Reshaping a nanobody against a copper-binding protein

The nanobody covers a patch of strands and neighbouring loops on a copper-binding protein from Betaproteobacteria. The surface is rich in methionine, with charged side chains around it. All structures and effects here come from computer prediction, not measurement.

Target: MKSLLSALAAASLVLAFPAHSAEELSEGTVRKIDAPAQRVMVQHGPIKNLGMGPMTMMFKAKDAAMLKTIKEGDKVRFRVEDIGGEYTITRIEAAK

Starting nanobody: EVQLVESGGGLVQAGGSLRLSCVASGITLSNRQVAWYRQPPGNERDWVATIWGDLTSYADSVKGRFTVSRDNAKNTLYLQMNSLEPEDTATYYCWDFRSRIWGQGTLVTVSS

Modelled complex:
């Protein structure tokens, strides 16, 4: 009986894992890249995870390699998080 | 309480210059991303210029004519507008991206 309850608890943890892997992405157009500062300006649509409406703003890129995968004018899908008081892009990819 | 208060708007002839100010209270503007936006009559708010630390960026329509700057001692954001055109007529707002606070706006009217 106790081993069956332990198995059910483990299954619950597995179910929680898939929910955390599906990040909501926002959409936008790259307007300016400042690679030395690790910053990118995006004219974006709504950012639901931050409760932010459409606007154009600069974000910090979490790592410099992200900025090498995009160019000005690209349409992108991206994830932004509030990290240490800075809005930081943690994932960015070209939209097609 | 966070407040942003714009001033310096007015009527100016085309080709003229104007400097807008945005005084902040309740936040410190140094090391924050702050911006100027403008809302032409009957239109949506449009991005004008952004400053974040020492980095500045401008909309294409104002590049070379407008300069955004910040005086940290006065906790004030500035927009220097030169070579003004009638298309620059709008209410100008400052915006703090962190607190998501707008100022009340200052009206700029550029006559030909």
């Amino acid at each position: 009986m106790k081993s069956l309850l332990s198995a059910l608890a483990a299954a619950s943890l597995v179910l929680a894992f898939p929910a955390h892997s599906a990040e909501e992405l926002s959409e936008g157009t790259v307007r300016k890249i400042d690679a030395p500062a690790q910053r990118v300006m995006v004219q974006h649509g709504p950012i639901k995870n931050l409760g932010m409406g459409p606007m154009t703003m600069m974000f910090k890129a979490k790592d410099a390699a992200m900025l090498k995968t995009i160019k000005e004018g690209d349409k992108v899908r991206f994830r932004v998080e509030d990290i240490g008081g800075e809005y930081t892009i943690t994932r960015i990819e070209a939209a097609k | 309480e966070v407040q942003l208060v714009e001033s310096g708007g007015g009527l100016v002839q085309a080709g003229g210059s104007l400097r807008l100010s945005c005084v902040a209270s309740g936040i410190t503007l140094s090391n924050r991303q702050v911006a100027w936006y403008r809302q032409p009559p009957g239109n949506e708010r449009d991005w004008v210029a952004t400053i974040w630390g020492d980095l500045t960026s401008y909309a294409d329509s104002v590049k070379g004519r407008f300069t955004v700057s910040r005086d940290n001692a006065k906790n004030t954001l500035y927009l220097q507008m030169n070579s003004l055109e009638p298309e620059d007529t709008a209410t100008y707002y400052c915006w703090d991206f962190r607190s998501r606070i707008w100022g009340q706006g200052t009206l700029v009217t550029v006559s030909s």

Numbering runs sequentially along each chain rather than following an antibody scheme. Edits are always to the binder, and each variant is built on the working design, the best so far.

1. In CDR1, Gln33 hydrogen-bonds to target Met58's backbone. In CDR2, Leu55 lies against target Asp34 and Arg39, and in CDR3, Arg98 forms a salt bridge with target Asp82. Do Gln33 to Arg, Leu55 to Pro and Arg98 to Glu hold the target more firmly? No, less firmly, the model predicts, and it finds no reliable placement. Glutamate may repel Asp82, though any of the edits could be responsible.

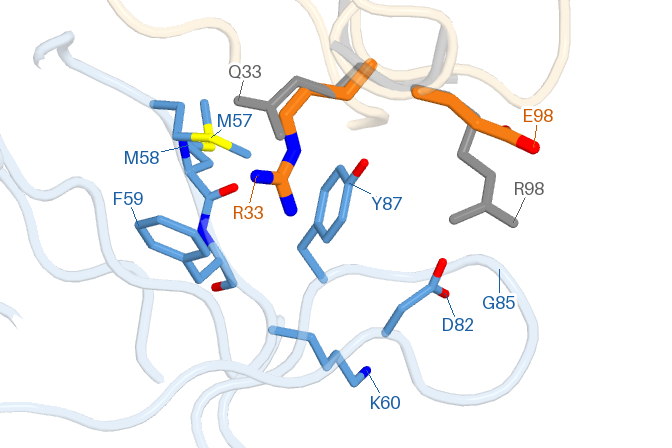
Gln33 to Arg and Arg98 to Glu are overlaid on the earlier pose near target Met58 and Asp82, with old side chains gray, new ones orange and target residues blue. In every panel, a dashed line is a polar contact in that particular model; only those that persist from model to model count as bonds in the text.

2. Can Asn31 to Arg, at a CDR1 position with no lasting contact, and Leu55 to Phe, beside target Asp34 and Arg39, out-bind the starting design? Yes, by a large predicted margin, and this becomes the working design. The pose shifts: Phe55 meets target Lys32, Asp34, Met41 and Met58, and binder Ser57 gains a hydrogen bond to target Thr56's backbone. Arg31 stays unengaged, so the likelier cause is the ring settling against flexible, nonpolar methionines.

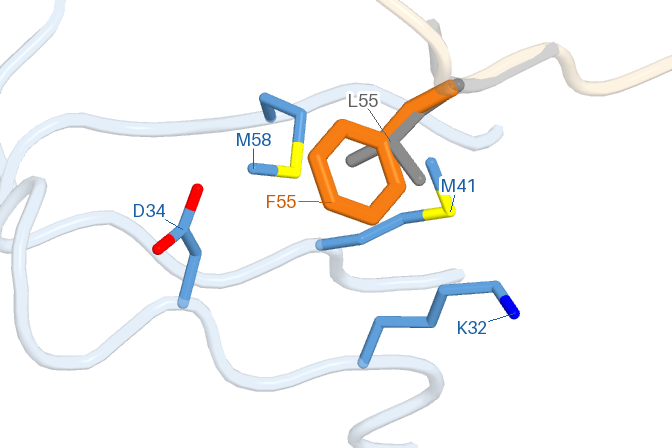
Leu55 to Phe is shown in the new pose with target Lys32, Asp34, Met41 and Met58.

3. Binder Trp52 rests on target Arg39 and Met58, while Arg100 pairs with target Asp82 and hydrogen-bonds to Gly85 and Tyr87. Do Trp52 to Tyr and Arg100 to Lys leave the nanobody binding its target better or worse? Better, as modelled, and both are kept. Tyr52 adds a hydrogen bond to Arg39, which may explain the gain. Lys100 gives up the arginine's hydrogen bonds but retains the salt bridge and lies along Tyr87.

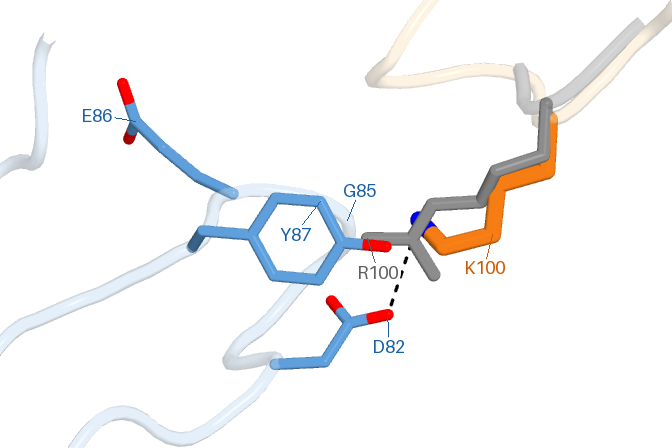
Arg100 to Lys appears with target Asp82, Gly85 and Tyr87.

4. Binder Phe55 covers target Met41 and Met58, and Arg98 leans on target Gly85. Would Phe55 to Ile with Arg98 to Ser give a firmer hold? No, a looser one is predicted. Ile55 touches target Lys32 and Met41 but misses Met58, and Ser98 only grazes Gly85. Both side chains probably cover too little surface.

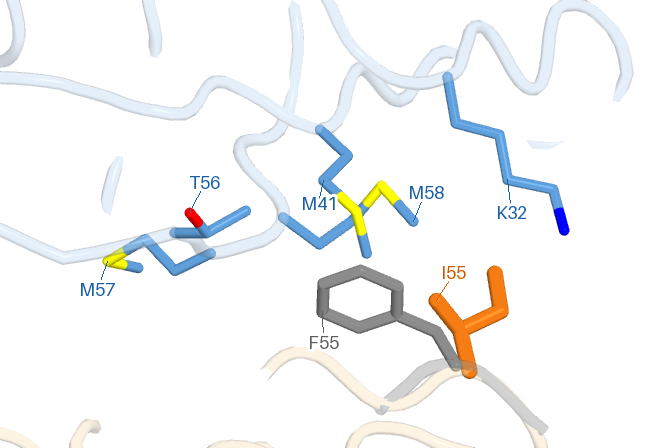
Phe55 to Ile is drawn beside target Lys32, Met41 and Met58.

5. Binder Phe97 sits against target Met55, Met57 and Tyr87, and Phe55 against target Met41 and Met58. Can Phe55 to Trp with Phe97 to Tyr beat the working design? No, it falls far short in the prediction. Both rings keep their partners, and Trp55 also reaches target Lys32, so the contacts do not explain the drop.

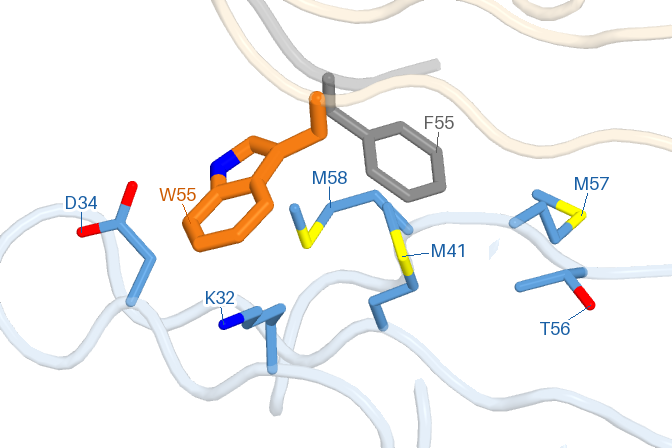
Phe55 to Trp is seen with target Lys32, Met41 and Met58.

6. Binder Gln33 and Ser57 hydrogen-bond to the target backbone at Met58 and Thr56 respectively, and Phe55 covers target Met41 and Met58. Does the nanobody bind better or worse with Gln33 to Leu, Phe55 to Leu and Ser57 to His? Far worse, by prediction, with no dependable pose. Leucine's side chain cannot hydrogen-bond and histidine is much bulkier than serine, so both backbone links may be lost.

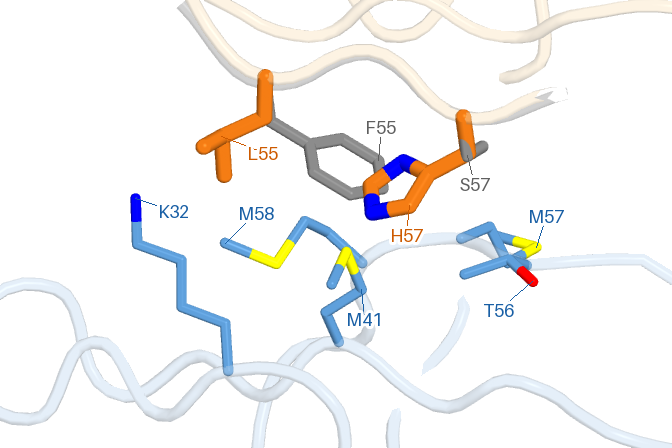
Phe55 to Leu and Ser57 to His are overlaid on the earlier pose near target Met41, Thr56 and Met58.

7. Binder Thr50 just brushes target Thr56, and Arg98 rests on target Gly85. Might Thr50 to Ile and Arg98 to Leu tighten the grip? No, it is expected to loosen. Ile50 reaches target Met57, and Leu98 meets target Gly85 and Glu86. The added contact does not pay, perhaps because a positive charge is lost from an acidic neighbourhood.

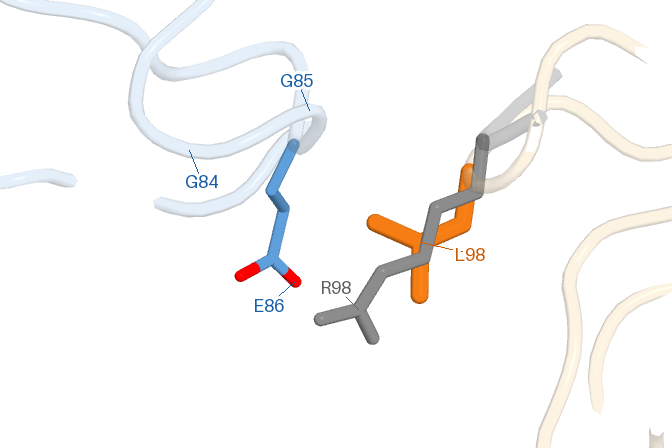
Arg98 to Leu is shown beside target Gly84, Gly85 and Glu86.

8. Binder Gln33 touches target Met57 and Met58, Arg98 touches target Gly85, and Lys100 pairs with target Asp82. Can Gln33 to Asn, Arg98 to Ser and Lys100 to Phe out-bind the working design? No, predicted binding falls far short, and the placement is uncertain. Phenylalanine cannot form the salt bridge, a plausible cost among several.

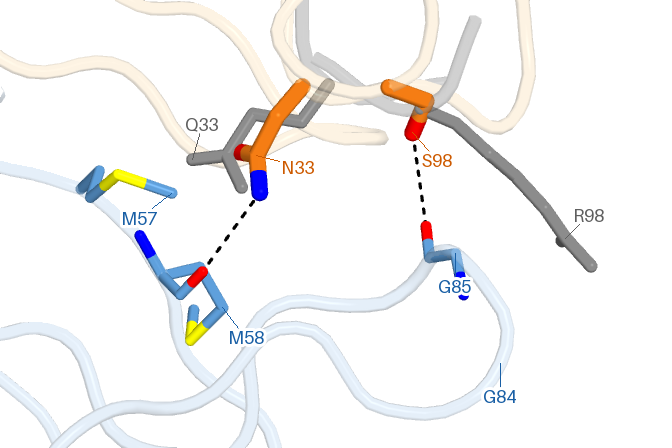
Gln33 to Asn and Arg98 to Ser appear with target Met57, Met58 and Gly85.

9. With Gln33 bonded to target Met58's backbone and Arg98 against target Gly85, do Gln33 to Leu and Arg98 to Leu help or hurt? They badly hurt predicted binding, leaving no trustworthy pose. Leu98 accompanied a smaller loss in variant 7, so suspicion falls on removing the glutamine's amide.

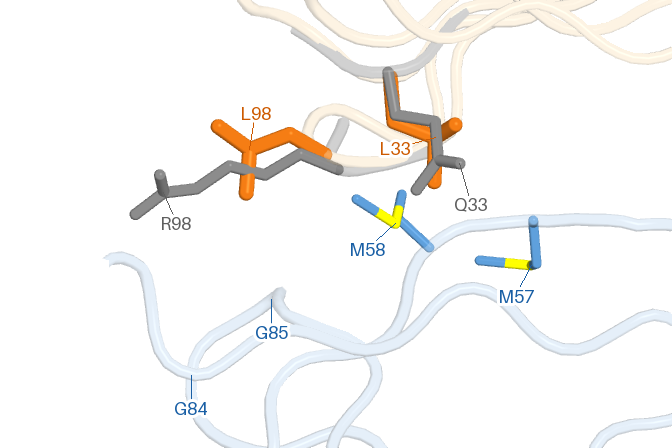
Gln33 to Leu and Arg98 to Leu are overlaid on the earlier pose near target Met58 and Gly85.

10. Binder Phe97 contacts target Met55, Met57 and Tyr87, with Arg98 next door on target Gly85. Is the target held more firmly after Phe97 to Tyr and Arg98 to Asn? No, less firmly in the model. Tyr97 keeps the same neighbours, while Asn98 and Lys100 gain hydrogen bonds to Gly85's backbone. Those bonds may not offset the lost charge or a hydroxyl placed among methionines.

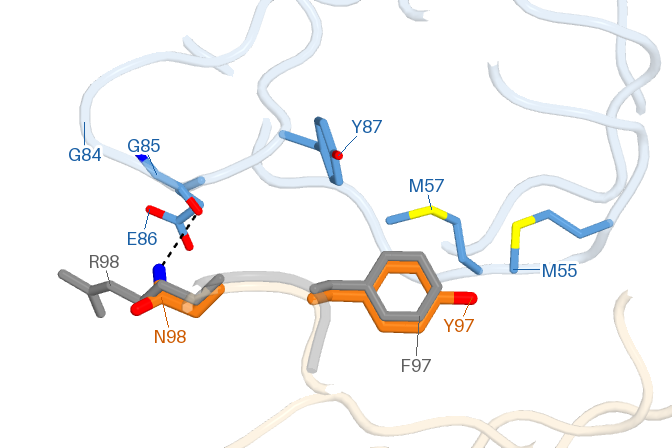
Phe97 to Tyr and Arg98 to Asn are drawn with target Met55, Met57, Gly85 and Tyr87.

11. Binder Gly53 and Asp54 make no lasting contact, while Phe97 lies on target Met55, Met57 and Tyr87. Can Gly53 to Glu, Asp54 to Thr and Phe97 to Ala outdo the working design? Yes, predicted binding improves, and all three carry forward. Glu53 forms a salt bridge with target Arg39, despite the like charge of target Asp34 nearby. Thr54 stays unengaged and Ala97 makes only glancing contact. Elsewhere, binder Trp95 meets Tyr87, and Thr50 and Lys100 bond to the target backbone at Thr56 and Gly85. The salt bridge and a closer fit could both contribute.

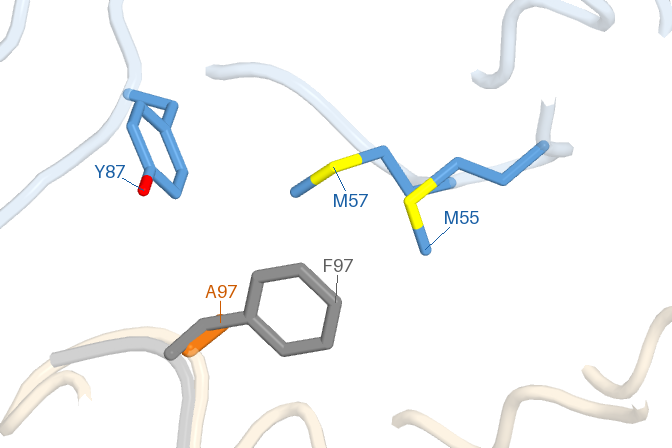
Phe97 to Ala is seen against target Met55, Met57 and Tyr87.

12. Binder Gln33 hydrogen-bonds to target Met58, and Tyr52 to target Arg39. With Gln33 to Tyr and Tyr52 to Asn, does the variant bind the target better or worse than the working design? Much worse, the model indicates, without settling on a pose. A ring may not fit at 33, and asparagine may be too short to reach Arg39.

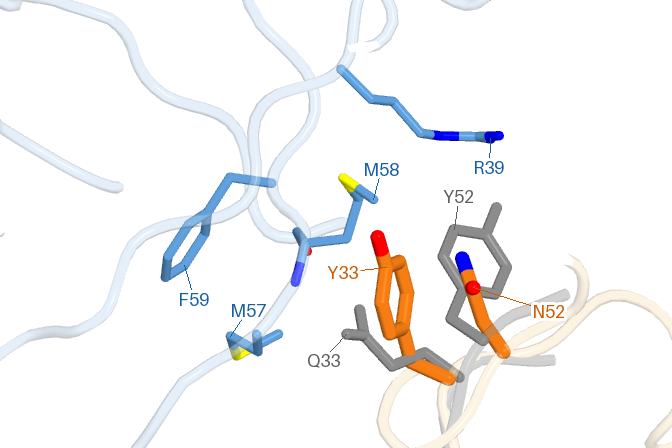
Gln33 to Tyr and Tyr52 to Asn are overlaid on the earlier pose near target Arg39, Met57 and Met58.

13. Binder Tyr52 touches target Arg39 and Met58, and Phe55 touches target Lys32, Met41 and Met58. Would Tyr52 to Leu with Phe55 to Trp hold the target more firmly? No, about as firmly by prediction, so the working design stands. Both keep their neighbours, though the hydrogen bond to Arg39 goes. That bond seems dispensable here, and tryptophan alone may not explain variant 5.

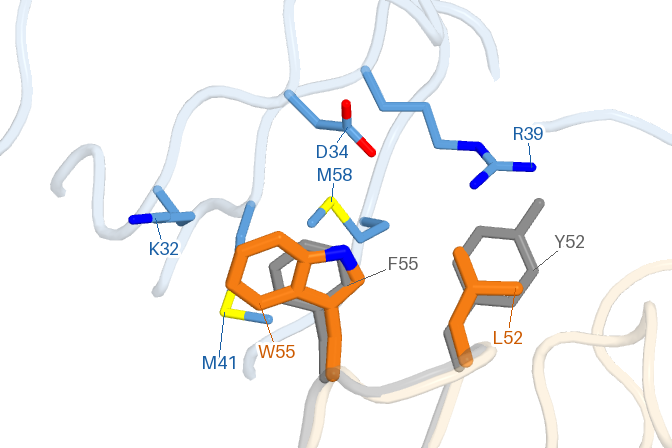
Tyr52 to Leu and Phe55 to Trp appear with target Lys32, Arg39, Met41 and Met58.

14. Binder Gln33 and Thr50 bond to the target backbone at Met58 and Thr56, and Phe55 spans target Lys32, Met41 and Met58. Can Gln33 to Asn, Thr50 to Ile and Phe55 to Ile out-bind the working design? No, the modelled shortfall is large. Asn33 preserves the glutamine's contacts, but Ile55 misses Met58. Binder positions 50 and 57 lose their bonds to Thr56's backbone, and Glu53 its salt bridge, suggesting that CDR2 sits less well.

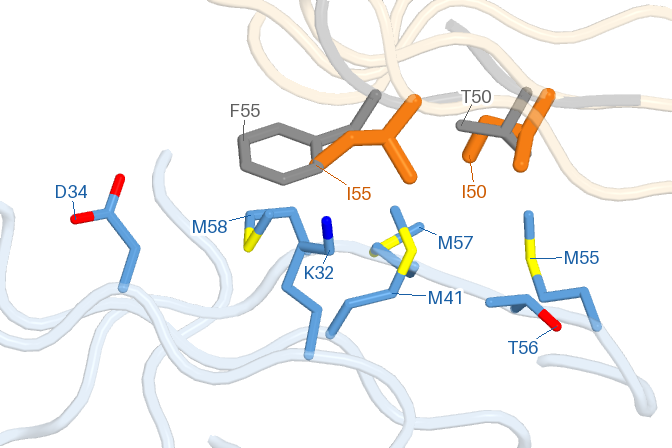
Thr50 to Ile and Phe55 to Ile are shown with target Met41, Thr56, Met57 and Met58.

15. Binder Tyr52 bonds to target Arg39, Ser57 bonds to target Thr56, and Arg98 rests on target Gly85. Is the target bound better or worse after Tyr52 to Asn, Ser57 to Pro and Arg98 to Lys? Far worse, as computed. Asn52 and Lys98 only skim the target, and Glu53's salt bridge disappears. Pro57 touches target Met41 and Thr56 but cannot donate a hydrogen bond, a likely part of the loss.

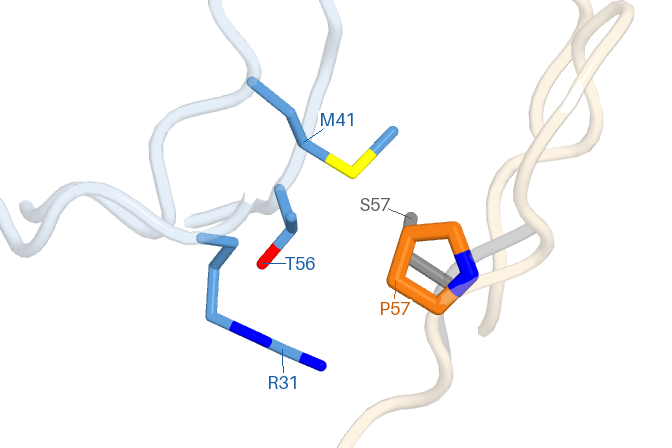
Ser57 to Pro is drawn near target Arg31, Met41 and Thr56.

16. Binder Ser57 bonds to target Thr56's backbone, while Ala97 grazes target Met57, Gly85 and Tyr87. Do Ser57 to Gln and Ala97 to Ser firm up the hold? No, they are predicted to weaken it. Ser97 sits much as alanine does. Gln57 reaches target Met41 but loses the backbone bond, which seems the likelier cause.

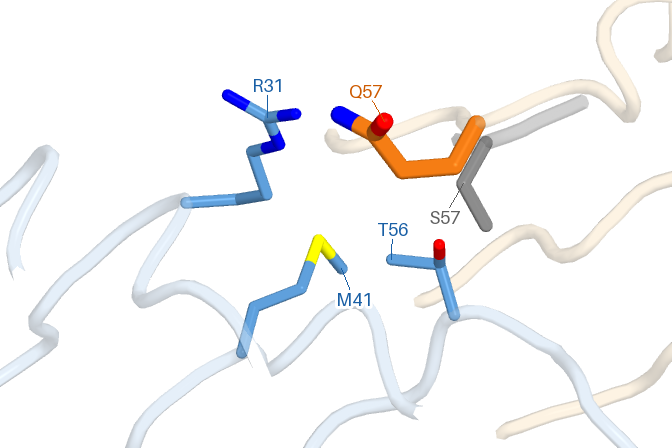
Ser57 to Gln is seen beside target Arg31, Met41 and Thr56.

17. Binder Phe55 covers target Lys32, Met41 and Met58, and Ser57 bonds to target Thr56. Can Phe55 to Val with Ser57 to Phe surpass the working design? No, its predicted binding trails far behind. Val55 retains only Met41, Phe57 touches Met41 and Thr56 without a hydrogen bond, and Glu53's salt bridge is lost. A ring at 57 apparently cannot stand in for one at 55.

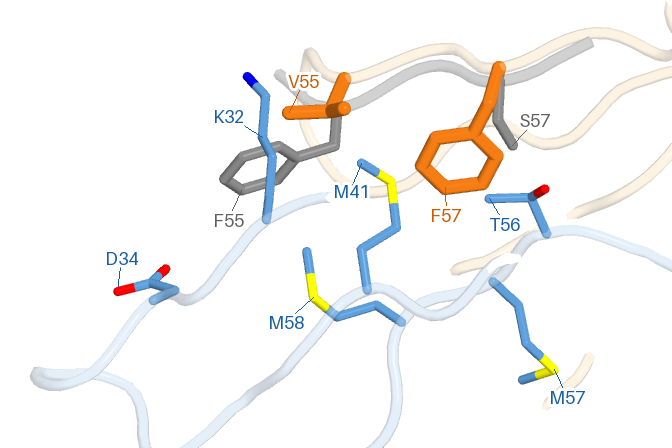
Phe55 to Val and Ser57 to Phe appear with target Lys32, Met41, Thr56 and Met58.

18. Binder Tyr52 and Phe55 both touch target Met58, Tyr52 bonds to target Arg39, and Ala97 grazes target Met57, Gly85 and Tyr87. Do Tyr52 to Met, Phe55 to Leu and Ala97 to Asp leave the nanobody a better or worse binder than the working design? Far worse in the prediction. The new residues keep the same neighbours, but Arg39 loses both its hydrogen bond from 52 and its salt bridge with Glu53. Asp97 may also sit poorly beside a methionine.

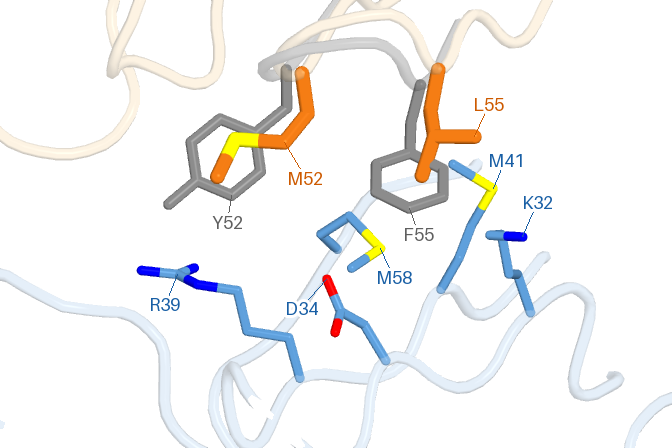
Tyr52 to Met and Phe55 to Leu are shown with target Lys32, Arg39, Met41 and Met58.

The best design overall is variant 11, predicted to bind far better than the start, with a confidently modelled interface. It carries Asn31 to Arg, Trp52 to Tyr, Gly53 to Glu, Asp54 to Thr, Leu55 to Phe, Phe97 to Ala and Arg100 to Lys.

Final nanobody: EVQLVESGGGLVQAGGSLRLSCVASGITLSRRQVAWYRQPPGNERDWVATIYETFTSYADSVKGRFTVSRDNAKNTLYLQMNSLEPEDTATYYCWDARSKIWGQGTLVTVSS

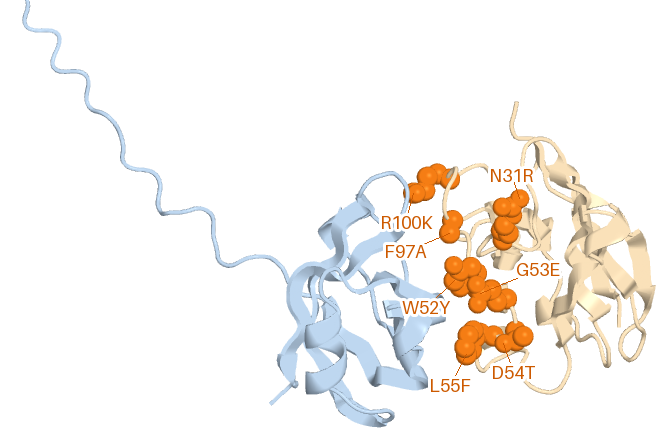
The final complex has the target in pale blue, the binder in pale orange and the side chains that differ from the start as orange spheres.

What does this target want from a binder? Edits always came in groups, so each preference is an inference. The predictions favor an aromatic ring at binder position 55, over target Met41 and Met58, with framework Trp47 against target Met55. They favor hydrogen bonds to the target backbone, from Gln33 to Met58 and from the small polar Thr50 and Ser57 to Thr56. At the edges, they favor Tyr52 and Glu53 facing target Arg39, Lys100 facing target Asp82, Trp95 on target Tyr87 and Arg98 along target Gly85. Alanine suffices at 97.

The predictions argue against replacing Gln33 or Arg98, putting aliphatic side chains at 55, asparagine at 52 or polar ones at 97, and trading the backbone bonds at 50 and 57 for bulk.